# Shaping a minibinder for a DUF2007 protein

Our target was the DUF2007 domain-containing protein from Hyphomicrobium sp.

Target sequence: MRELIVTNDPVLISYAEALLKDQGIEAVVFDRNISLMEGSIGAFPRRLVVPGELWPKAAEILKHAGLGDWVAGNASK

Starting binder: SLSIEKQIKILKNLRKELPENMEKEMKELEEKAEEAIEELERQTAGLSPEEREEKLRELFGRIEYMENEIRENYEESLKKIEELIKELEEELNQ

Every structure and change in binding here was predicted by computer rather than measured at the bench.

## Around the target's Ile34–Ile41 loop

Let's begin with S1Y/E28V/K32W. Binder Ser1 grazed target Gln23, while Glu28 brushed target Ile34 and Lys32 rested against it. This design ranked lower than the start, which remained our incumbent, the best so far. It could not be placed reliably on the target, so contacts offered no explanation.

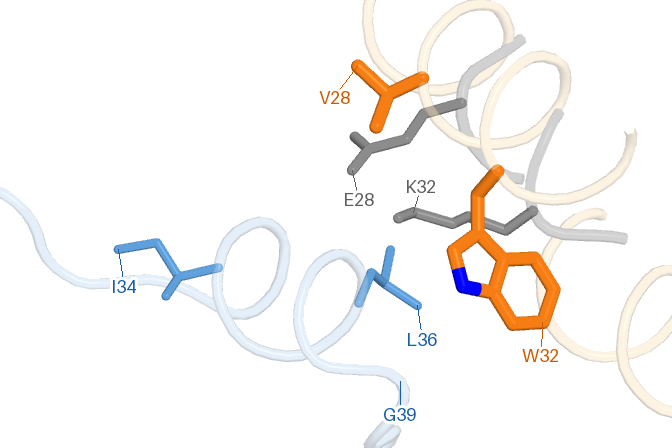
K32W and E28V near target Ile34 and Leu36, with old side chains gray, new ones orange and target residues blue. Throughout, dashed lines are the polar contacts of just the one model drawn; the description keeps to bonds found in a majority of the models.

Next came R62T/Y65F/S77L. Binder Arg62 had hydrogen-bonded to the backbone of target Leu36, and Tyr65 and Ser77 had touched target Ile41 and Val11, respectively. The combination was predicted to be very damaging. No dependable complex emerged, though threonine was plausibly too short to replace arginine's bond.

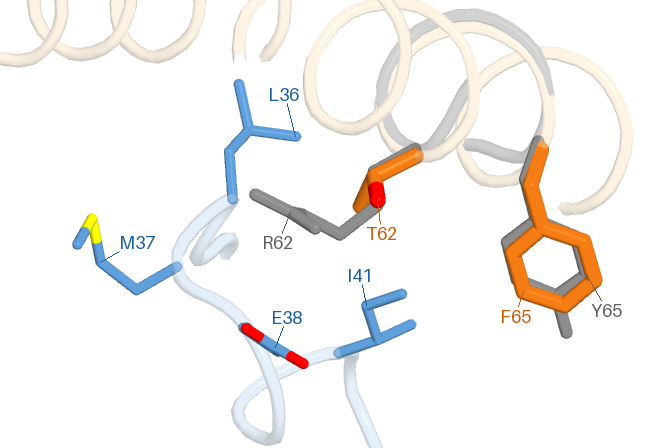
R62T and Y65F beside target Leu36, Glu38 and Ile41.

## Along the target's Pro10–Gln23 helix

Now consider K6Y/Q7M/A33Y/E69D. Binder Lys6 had formed a salt bridge with target Asp22, and Gln7 a hydrogen bond with target Tyr15; Ala33 and Glu69 had skimmed target Leu36 and Arg32. It ranked lower. Its placement was uncertain, but giving up those polar partnerships may have contributed.

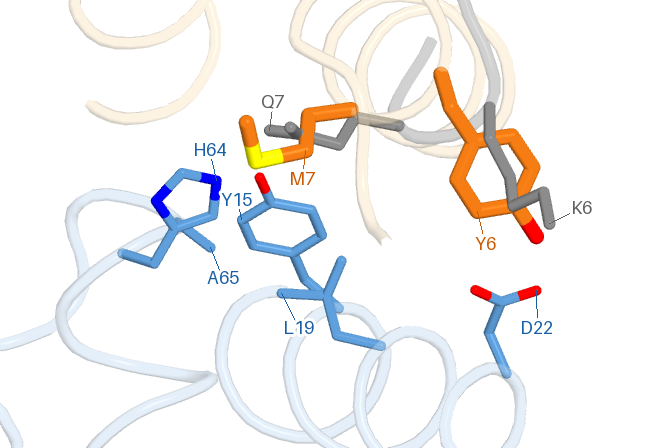
Q7M and K6Y near target Tyr15, Leu19 and Asp22.

In L2I/L14I/K80H/I81L, binder Leu2 had touched target Leu19, Leu14 target Ser14 and Tyr15, and Ile81 target Val11, while Lys80 had paired with target Asp9. This design ranked far higher and became the incumbent. Ile2 extended to target Asp22 and Gln23, Ile14 and Leu81 met target Val11, and His80 gave up the salt bridge. Leucine and isoleucine differ only in branching, so better shape fit was a reasonable inference, though no edit was isolated.

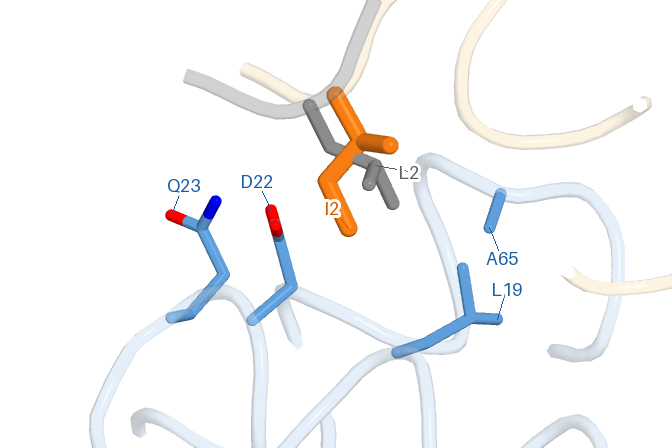
L2I beside target Leu19, Asp22 and Gln23.

What about S77I/L81E? Binder Ser77 had hydrogen-bonded to target Asp9, and both old residues had lain against target Val11. The ranking fell steeply. There was no trustworthy structure, but added bulk, or a charge beside nonpolar valine, could have been responsible.

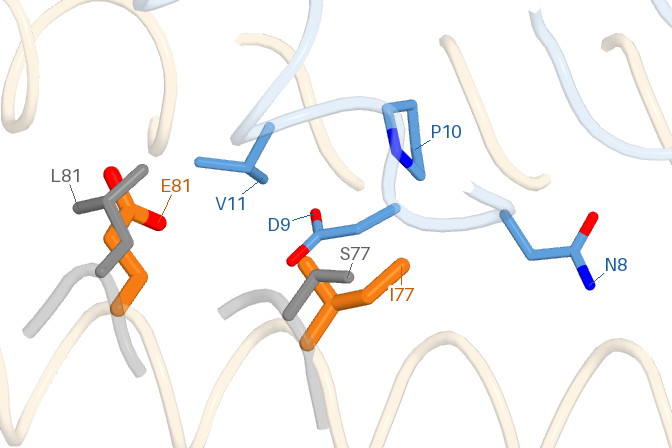
S77I and L81E near target Asp9, Pro10 and Val11.

Then came L18M/K55A/I70T/Y74L. Binder Leu18 had touched target Val11, Lys55 had grazed target Glu38, and Ile70 target Arg32 and Ile34; Tyr74 had covered target Pro10 and hydrogen-bonded to target Arg46. The set was predicted to be tolerated, ranking about level, and was not kept. Met18 still met target Val11, while Leu74 lost the hydrogen bond, suggesting that bond was dispensable here.

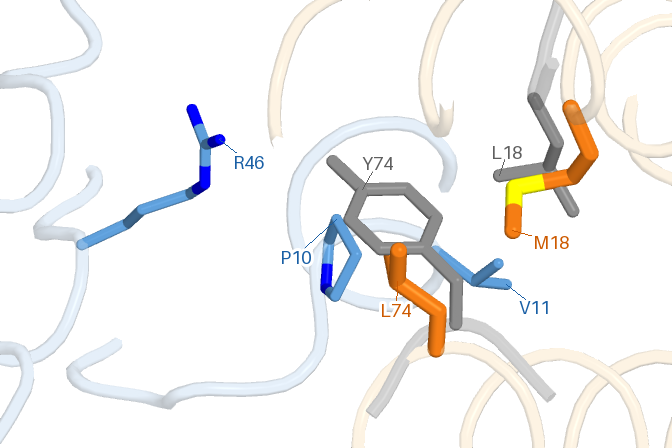
Y74L and L18M near target Pro10, Val11 and Arg46.

Before L11V/N73T/H80R, binder Leu11 had leaned on target Tyr15, Asn73 had hydrogen-bonded to the backbone of target Asn8, and His80 had brushed target Asp9. The design ranked below the incumbent. Arg80 gained a salt bridge with target Asp9, but Thr73 lost the backbone bond and Val11 offered the tyrosine a smaller side chain. Those costs perhaps outweighed the gain.

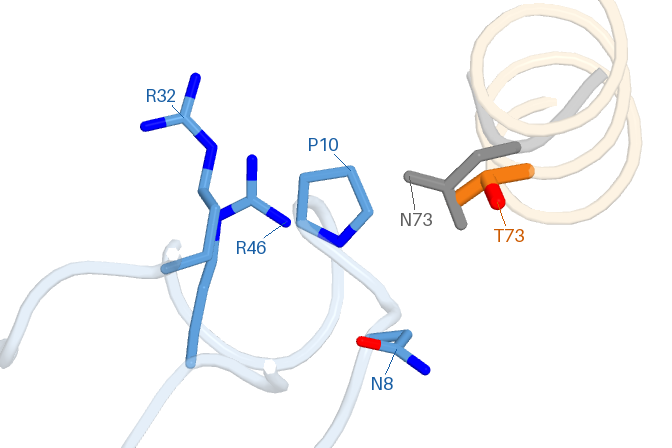
N73T among target Asn8, Pro10, Arg32 and Arg46.

## Target Leu36 and the arginines Arg32 and Arg46

Take E30K/M66Y/S77G. Binder Glu30 had no lasting target partner, Met66 had touched target Leu36, Ile41 and Gly42, and Ser77 had bonded to target Asp9. Together these edits were predicted to be advantageous, and they were carried forward. Tyr66 lay across target Ile34, Leu36 and Ala43, Gly77 made only glancing contact, and Lys30 made no steady contact. The broad ring may have suited this nonpolar stretch, although the credit could not be divided.

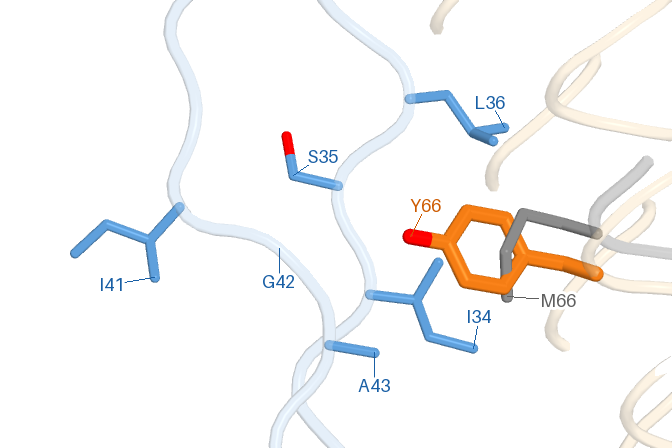
M66Y beside target Ile34, Leu36 and Ala43.

With L11F/K32I/A36I, binder Leu11 had rested on target Tyr15, Lys32 had skimmed target Ile34 and Leu36, and Ala36 had met target Leu36. It ranked far lower. All the new residues made contact, but the binder shifted, and its Arg62 traded the backbone of target Leu36 for that of Ile41. Extra bulk probably disturbed the fit.

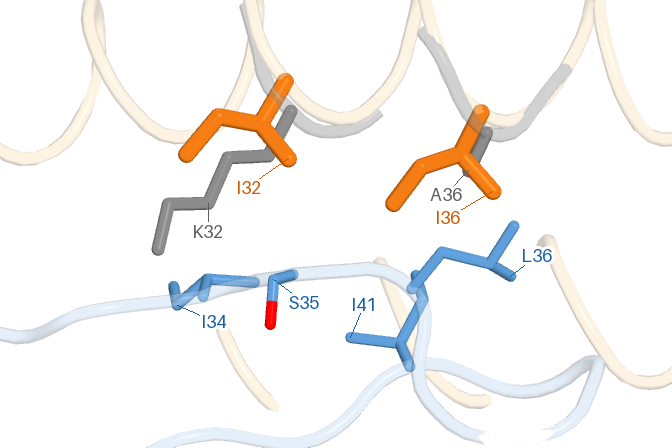
A36I and K32I near target Ile34, Leu36 and Ile41.

N73D/L84M changed binder Asn73, then against target Asn8 and Pro10, and Leu84, against target Tyr15. The pair ranked higher, giving us a new incumbent. Both positions kept those neighbors, and Asp73 added salt bridges to target Arg32 and Arg46. Aspartate brings negative charge in nearly asparagine's shape, a likely explanation, though Met84 may also have helped.

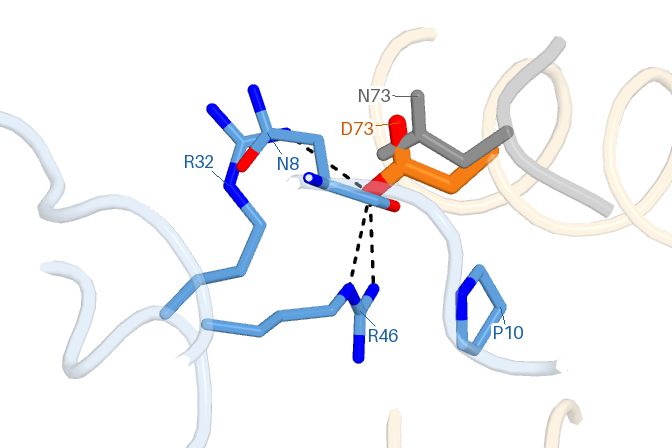
N73D beside target Asn8, Pro10, Arg32 and Arg46.

Next was I63L/Y66I/E69Y/G77K. Binder Ile63 and Tyr66 had shared target Leu36, Glu69 had paired with target Arg32, and Gly77 had grazed target Asp9 and Val11. The predicted damage was large, and the binding arrangement was unresolved. Removing the ring at 66, removing the acid at 69 or crowding position 77 could each have mattered.

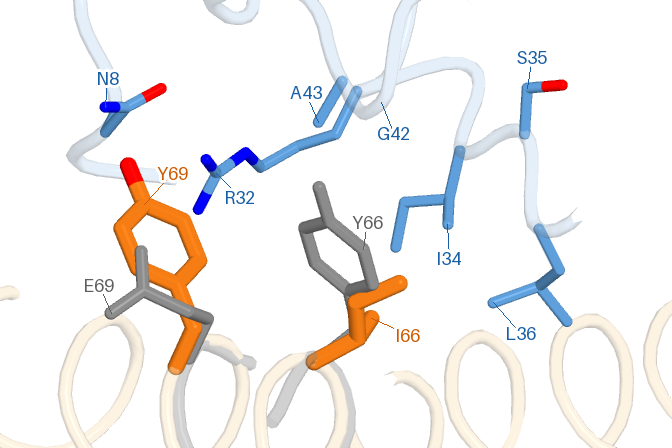
Y66I and E69Y near target Arg32, Ile34 and Leu36.

## Across the target's helix and loop

Consider I14F/D73N. Binder Ile14 had sat against target Ser14 and Tyr15, and Asp73 had bridged target Arg32 and Arg46. This design dropped far below the incumbent, with no reliable placement. Asparagine removed the charge, but earlier incumbents had accommodated it, so the bulky phenylalanine was also a suspect.

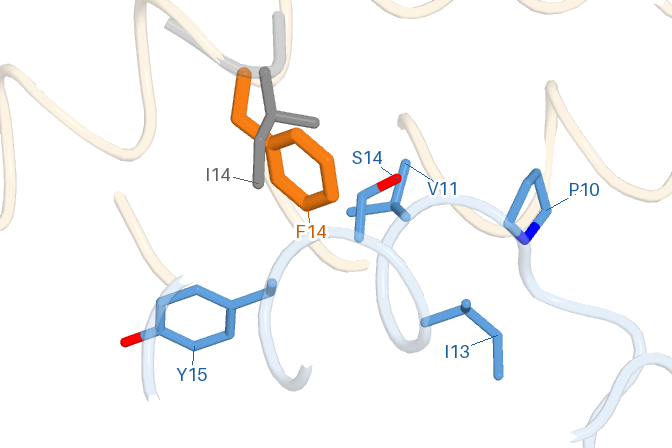
I14F near target Val11, Ser14 and Tyr15.

In L18M/R62F/D73W/L88W, binder Leu18 had touched target Val11, Arg62 the backbone of target Leu36, and Asp73 the target arginines; Leu88 had just reached target Tyr15. These edits were predicted to be strongly damaging. Met18 and Trp88 changed little at the interface, but Phe62 lost steady contact and Trp73 formed no salt bridges. Aromatic bulk apparently could not replace the polar links.

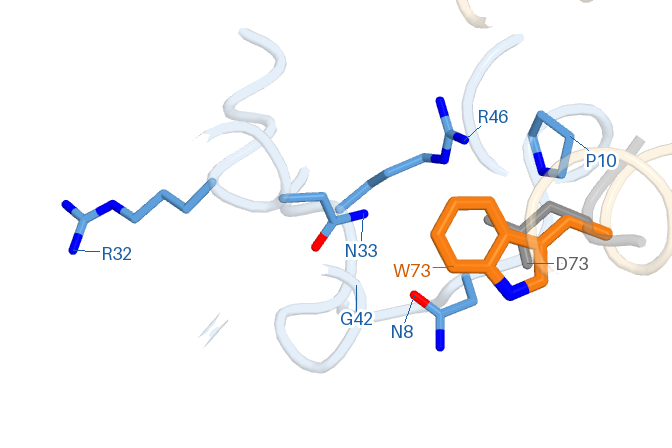
D73W among target Asn8, Pro10, Arg32 and Arg46.

Q7V/E69Y replaced binder Gln7, hydrogen-bonded to target Tyr15, and Glu69, salt-bridged to target Arg32. The result ranked much lower. Both new residues touched the same partners without those bonds, and binder Ile2 lost its hold on the target helix. Either bond may have helped align the binder.

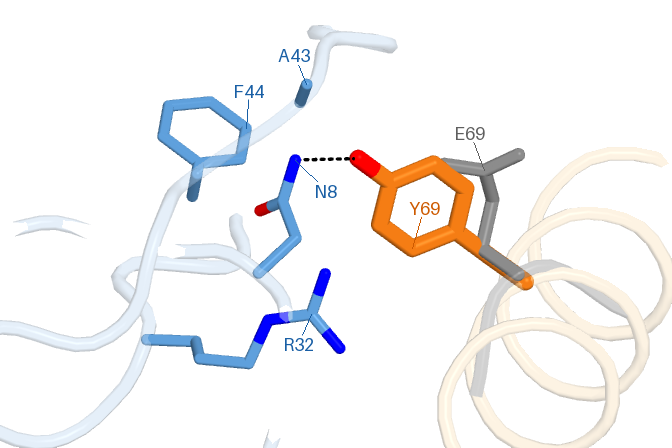
E69Y near target Asn8, Arg32 and Ala43.

For I2A/E39P/Y66F, binder Ile2 had covered target Leu19, Asp22 and Gln23, Glu39 had touched target Met37, and Tyr66 had spanned the loop around target Leu36. The set was predicted to be damaging. Phe66 and Pro39 kept their neighbors, while Ala2 only skimmed its patch. That thinner contact, or proline straining the binder's helix, might have been the cause.

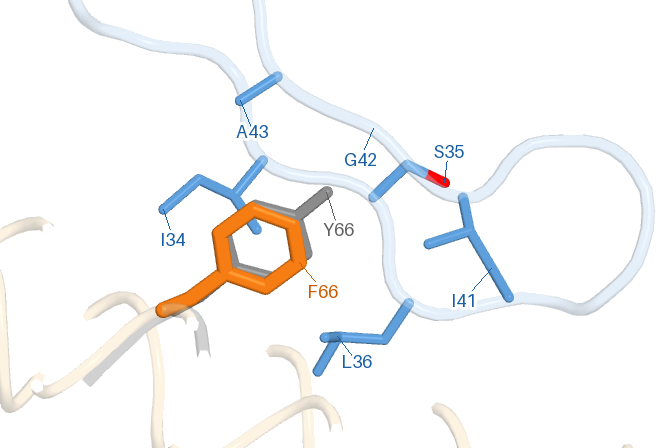
Y66F beside target Ile34, Leu36, Ile41 and Ala43.

I2T/K32A/D73Y/L81I altered binder Ile2 on the target helix, Lys32, bonded to the backbone of target Ile34, Asp73 at the target arginines, and Leu81 on target Val11. It ranked far beneath the incumbent. Ile81 held its contact, but Thr2 had no steady partner, Ala32 lost the hydrogen bond, and Tyr73 lost the salt bridges. The losses may have added up.

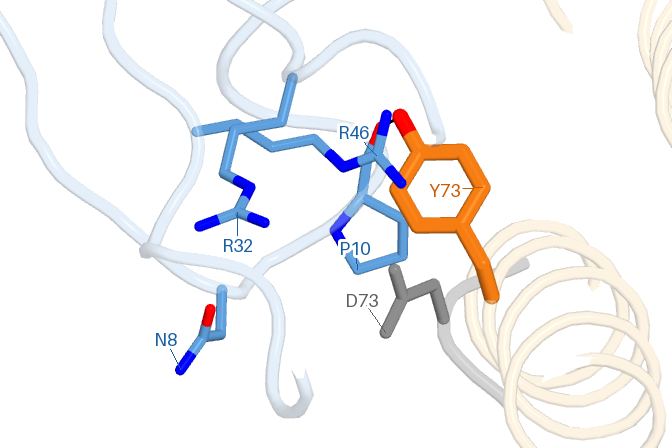
D73Y near target Pro10, Arg32 and Arg46.

## The whole interface

The best design was the incumbent established by N73D/L84M. It carried L2I/L14I/E30K/M66Y/N73D/S77G/K80H/I81L/L84M, ranked far above the start, and had a confidently predicted interface.

Final binder: SISIEKQIKILKNIRKELPENMEKEMKELKEKAEEAIEELERQTAGLSPEEREEKLRELFGRIEYYENEIREDYEEGLKHLEEMIKELEEELNQ

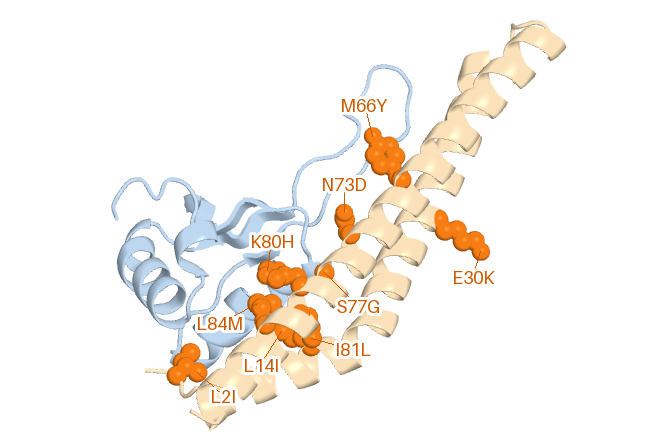
The final complex, with the target pale blue, the binder pale orange and side chains differing from the start as orange spheres.

So what did this target want? Edits always came in groups, so these lessons remain inferences. Along the target helix, the predictions favored well-fitted aliphatic side chains: binder Ile2 at target Leu19; Leu11, Ile14 and Met84 at target Tyr15; and Leu18 and Leu81 at target Val11. Around target Leu36, they favored an aromatic ring at binder position 66 and a small Ala36.

They also favored specific polar partners: acidic Glu69 and Asp73 facing the target arginines, Gln7 bonding to target Tyr15, and Arg62 reaching the loop's backbone. They disfavored designs that traded those links for hydrophobic side chains, shrank binder position 2, put charge at 81, or added bulk at 14, 36 or 77.